Student: The target is a bacterial transposase IS200-like domain-containing protein: MANYRNGSHTVYDIKYHFVWITKYRYEVLKGDVAFRLRDLLRQGCDSQGIKILQGNIQPDHVYMLLSCPANLAPSEIMQNLKGKSSKLLQEEFPKLKKKYW

The starting binder is: MENLKLTRIYSEGDYSEFIVELEDGIKLLVEANREYDDDGEVNVAYAVEDVGLEIERERRVFVQIRKQILERWKAEQ

Tutor: All structures and binding outcomes here are computed, with no experiment behind them.

Student: How would you categorise the binder with lysine in place of Glu31, glutamate in place of Tyr46 and proline in place of Asp50?

Tutor: Strongly affinity-reducing, by prediction, with no reliable pose. Originally, Glu31 hydrogen-bonds to the target's Ser75, while Tyr46 and Asp50 pair with its backbone at Val19 and Lys15. Proline lacks a backbone NH and may disrupt that pairing.

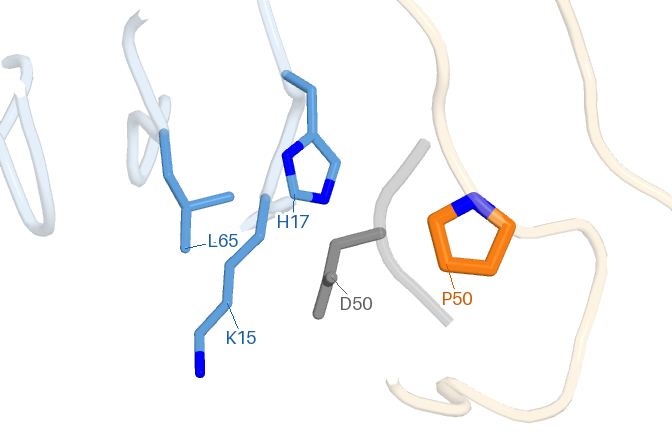
Proline in place of Asp50, overlaid on the earlier pose near target Lys15, His17 and Leu65, with old side chains gray, new orange and target residues blue. These views use one predicted model apiece and draw its polar contacts as dashes; the discussion ignores those that don't recur across predictions.

Student: Does combining glycine in place of Ala45, phenylalanine in place of Tyr46 and valine in place of Phe62 sacrifice predicted binding strength?

Tutor: Yes, heavily, in a prediction too uncertain to place the binder. Ala45 normally touches the target's Met78, and Phe62 its His17 and Tyr63; smaller residues may cover them poorly.

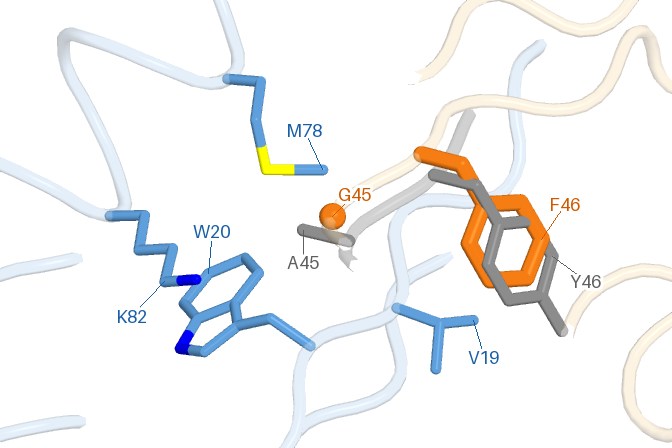
Phenylalanine in place of Tyr46 and glycine in place of Ala45, near target Val19 and Met78.

Student: Is weaker binding predicted with lysine in place of Tyr15, glycine in place of Ala47 and glycine in place of Glu58?

Tutor: Yes, it is predicted to be far weaker, with no dependable pose. The original residues meet the target's Ser75, Phe18 and His17, respectively. Glycine's flexibility could unsettle both strand and helix.

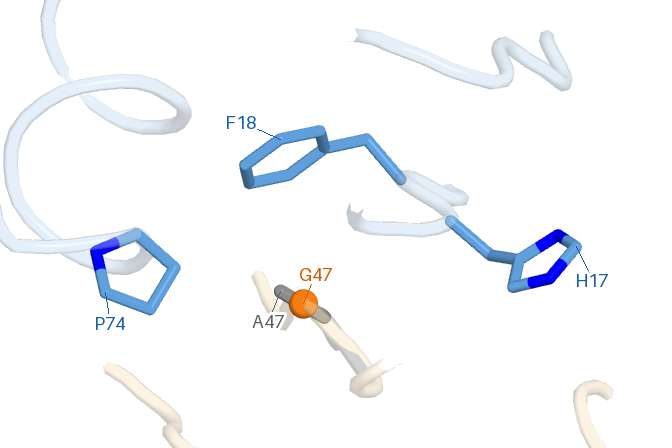
Glycine in place of Ala47, near target Phe18.

Student: Is the binder tighter or looser with isoleucine in place of Tyr46 and arginine in place of Glu49?

Tutor: Predicted looser. Isoleucine keeps the pairing with the target's Val19, and arginine reaches its Ile14 as well as Tyr16, so the contacts don't explain the decline.

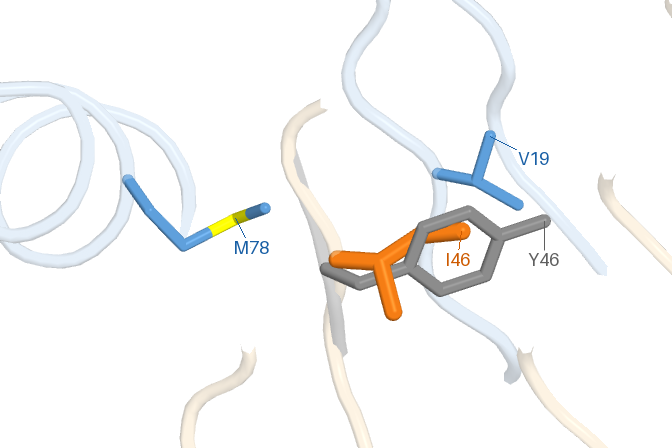
Isoleucine in place of Tyr46, near target Val19.

Student: Could you tell me how isoleucine in place of Tyr46 fares with methionine in place of Phe62?

Tutor: It is modelled to bind much more loosely, without a credible pose. Flexible methionine may poorly replace the ring lying against the target's His17 and Tyr63.

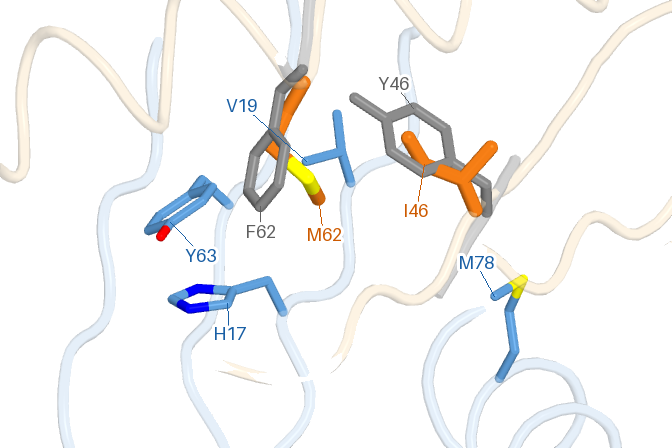
Isoleucine in place of Tyr46 and methionine in place of Phe62, near target His17, Val19 and Tyr63.

Student: Does binding tighten with methionine in place of Asp38, valine in place of Tyr46 and threonine in place of Glu58?

Tutor: No, predicted binding is far weaker and the pose unresolved. Methionine cannot make Asp38's salt bridge to the target's Lys23, though any of these mutations could be responsible.

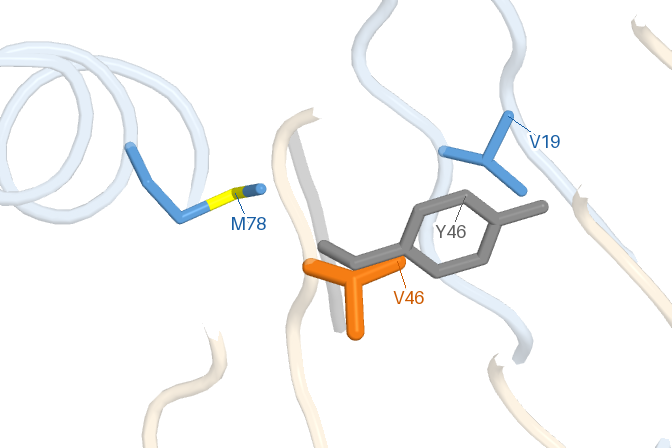
Valine in place of Tyr46, near target Val19.

Student: How would you categorise aspartate in place of Asn43 with glutamate in place of Arg59?

Tutor: Sharply affinity-reducing, as computed, with no settled pose. Asn43 originally touches the target's Ile21 and Arg59 has no lasting partner, which leaves the drop unexplained.

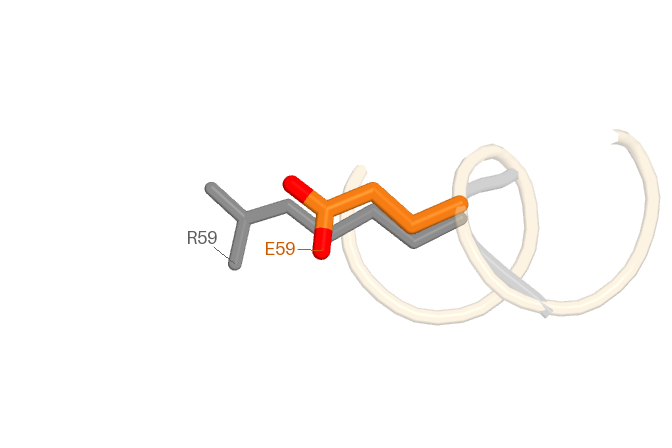
Glutamate in place of Arg59, overlaid on the earlier pose, with no target residue close enough to draw.

Student: Is strength sacrificed with aspartate in place of Glu35 and methionine in place of both Glu58 and Phe62?

Tutor: Yes, a large loss is predicted, and no pose is trustworthy. Shorter aspartate may miss Glu35's partner, the target's Lys82, and Phe62's ring is gone again.

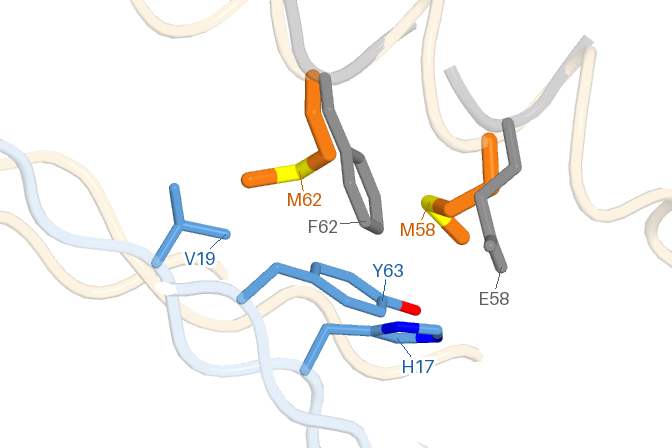
Methionine in place of Phe62 and Glu58, overlaid on the earlier pose near target His17 and Tyr63.

Student: Is weaker binding expected with asparagine in place of Tyr15 and alanine in place of Glu58?

Tutor: No, far better binding is predicted, and this replaces the starting binder as the template, the design subsequent mutations build on. Asn15 only grazes the target's Ser75, Ala58 gives up the bond to its His17, and the binder's Asp37 gains one to its Tyr24. That hardly explains the gain; perhaps alanine steadies the binder's helix.

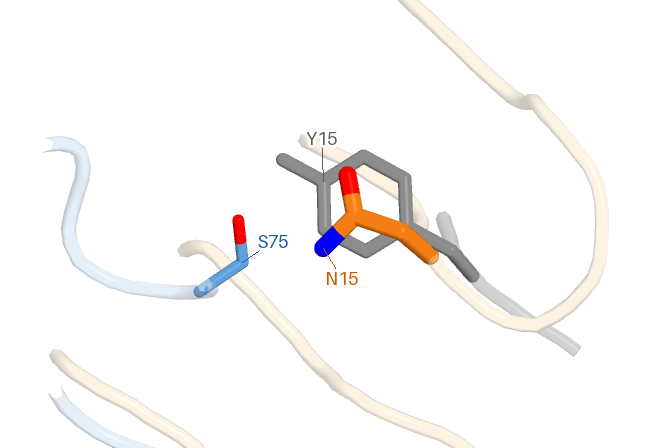
Asparagine in place of Tyr15, near target Ser75.

Student: Tighter or looser than the template: aspartate in place of Asn43, isoleucine in place of Tyr46 and alanine in place of Arg66?

Tutor: Predicted tighter, and all are carried forward. The pose shifts, and Asp43 trades a bond to the target's Ile21 for a salt bridge to its Lys82. Ile46 stays paired with its Val19. Ala66 meets its Val19 and Ile21, probably relieving repulsion from its Arg25. Both Asp43 and Ile46 appeared in designs predicted to be weaker, so context seems to matter.

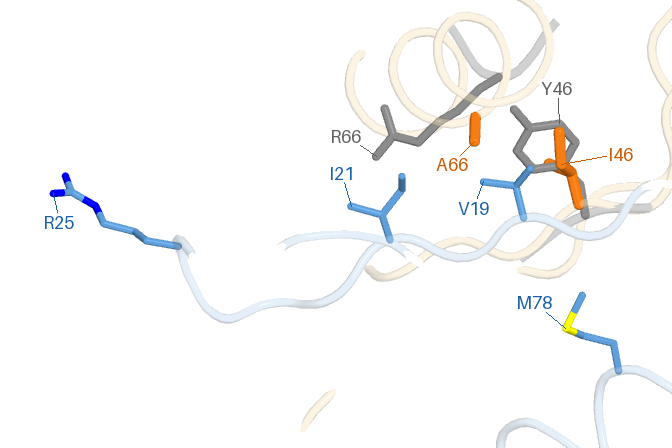
Isoleucine in place of Tyr46 and alanine in place of Arg66, near target Val19, Ile21 and Arg25.

Student: Could you tell me how arginine in place of Glu49 fares with glutamate in place of Arg59?

Tutor: It is expected to bind about as well, so the template stays. Arg49 touches the target's Ile14 and Tyr16, as glutamate does. Glu59 adds hydrogen bonds to its Asn56 and His61, perhaps offset by lost packing around its Val19.

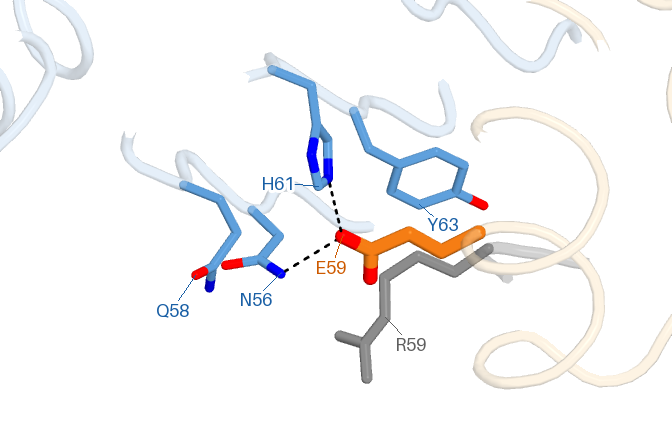
Glutamate in place of Arg59, near target Asn56, His61 and Tyr63.

Student: Does binding tighten with histidine in place of Asp50 and tryptophan in place of Arg59?

Tutor: No, predicted binding is weaker. His50 keeps the bonds to the target's Lys15 and His17, and Trp59 adds its Gln58 and His61. But packing on its Val19 and Ile21 is lost elsewhere, so the added bulk may disturb the fit.

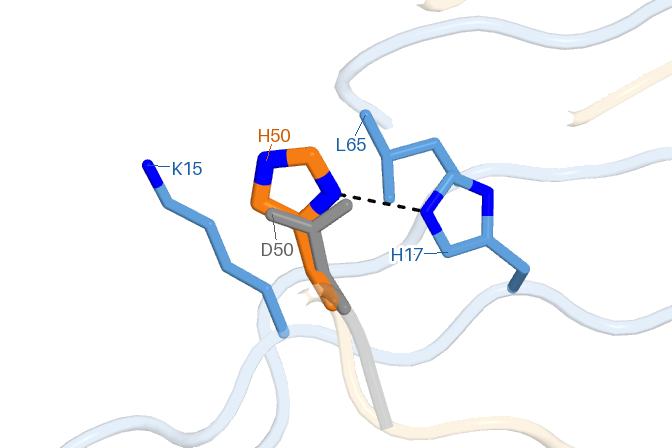
Histidine in place of Asp50, near target Lys15 and His17.

Student: How would you categorise glutamine in place of Glu35, asparagine in place of Asp37 and tyrosine in place of Arg59?

Tutor: Affinity-neutral, by prediction; the template stands. Gln35 replaces the salt bridge to the target's Lys82 with a hydrogen bond, and Asn37 lets go of its Lys23. Tyr59's bonds to its Asn56 and His61 may compensate.

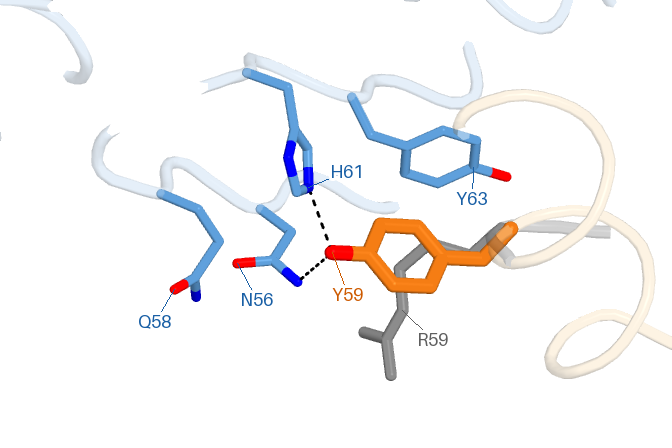
Tyrosine in place of Arg59, near target Asn56, His61 and Tyr63.

Student: Is strength sacrificed with phenylalanine in place of Glu35, arginine in place of Glu49 and glutamate in place of Lys67?

Tutor: No, predicted strength improves, making this the template. Phe35 swaps a salt bridge for packing against the target's Gln79 and Lys82, while Arg49 keeps the same partners. Glu67 pairs with the target's Arg25, and the binder's Glu41 engages its Lys23 and Tyr24. Charge matching plausibly helps, though no mutation is isolated.

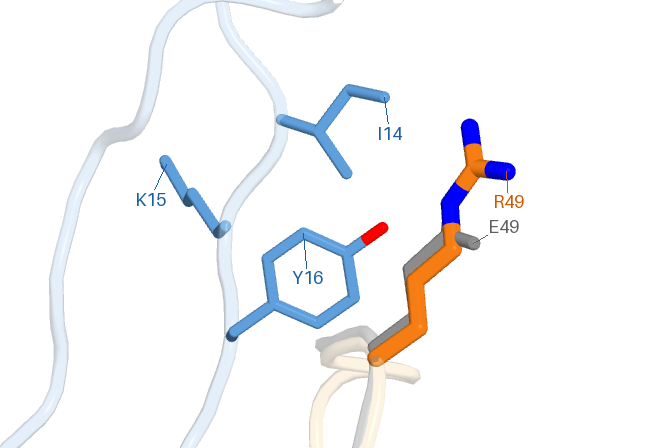
Arginine in place of Glu49, near target Ile14 and Tyr16.

Student: Is weaker binding predicted with tyrosine in place of Asn33 and threonine in place of Ala58?

Tutor: Yes, weaker binding is predicted. Tyr33 adds the target's Pro74 to its Ser75 and Met78, and Thr58 rests against its His17. However, other binder residues lose its Pro74, Gln79 and Trp20, which suggests crowding.

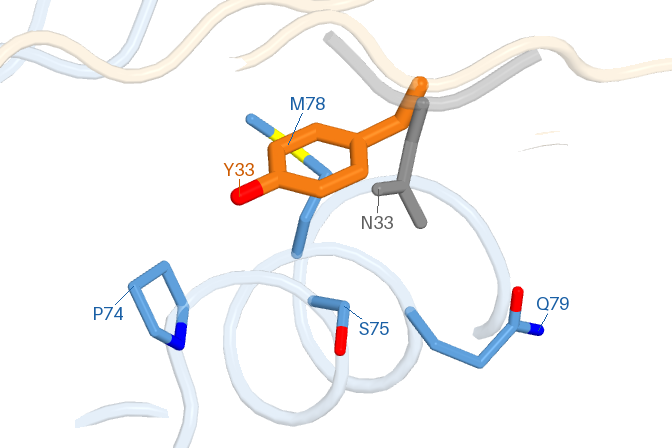
Tyrosine in place of Asn33, near target Pro74, Ser75 and Met78.

Student: Tighter or looser: phenylalanine in place of Asp50 with tyrosine in place of Arg59?

Tutor: Much looser, as modelled. Phe50 keeps the backbone pairing but cannot hydrogen-bond to the target's His17, and Tyr59 loses its Asn56 and His61. Tyr59 was tolerated earlier, so suspicion leans toward Phe50.

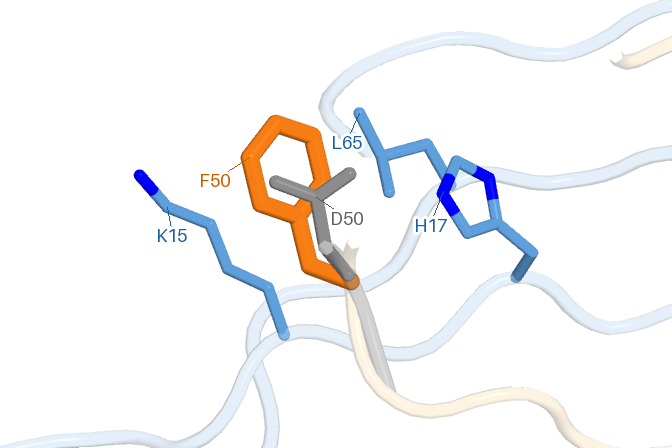
Phenylalanine in place of Asp50, near target Lys15, His17 and Leu65.

Student: Could you tell me how glutamine in place of Glu31, glutamate in place of Asp39 and histidine in place of Arg49 fare together?

Tutor: Predicted binding is about the same, so the template remains. Gln31 still touches the target's Pro74, Glu39 preserves the salt bridge to its Lys23, and His49 keeps its Tyr16 while losing Ile14.

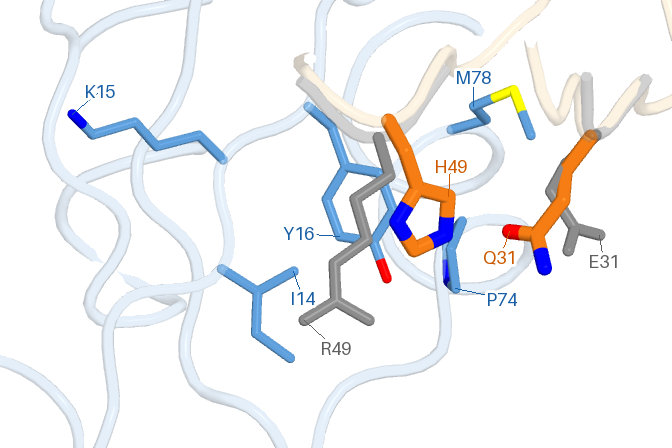
Histidine in place of Arg49 and glutamine in place of Glu31, near target Ile14, Tyr16 and Pro74.

Student: Which design is best overall?

Tutor: The current template, predicted to bind far better than the start. It carries Asn15, Phe35, Asp43, Ile46, Arg49, Ala58, Ala66 and Glu67: MENLKLTRIYSEGDNSEFIVELEDGIKLLVEANRFYDDDGEVDVAIAVRDVGLEIERARRVFVQIAEQILERWKAEQ

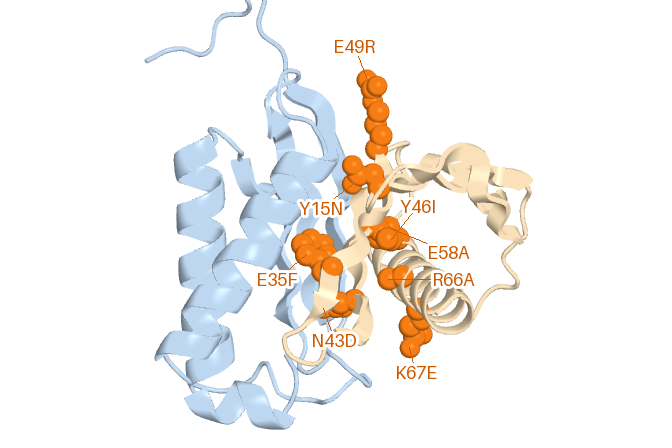
The final complex, target pale blue and binder pale orange, with changed side chains as orange spheres.

Student: What does this target want from a binder?

Tutor: The predictions favor a strand whose Ile46, Val48 and Asp50 pair with the target's backbone at Val19, His17 and Lys15. Alanines at binder positions 45 and 47 fit against its Trp20, Met78 and Phe18, while Phe62 covers its His17 and Val19, and Phe35 its Gln79 and Lys82.

They also favor acids facing the target's positive charges: Asp37, Asp39 and Glu41 for Lys23, Asp43 for Lys82, and Glu67 for Arg25. Binder positions 49 and 59 tolerate some variety.

They disfavor glycine in the pairing strand, replacing Asp50 or Phe62, bulk at binder position 33 and positive charge near the target's Arg25. Since mutations always came in groups, each preference remains an inference.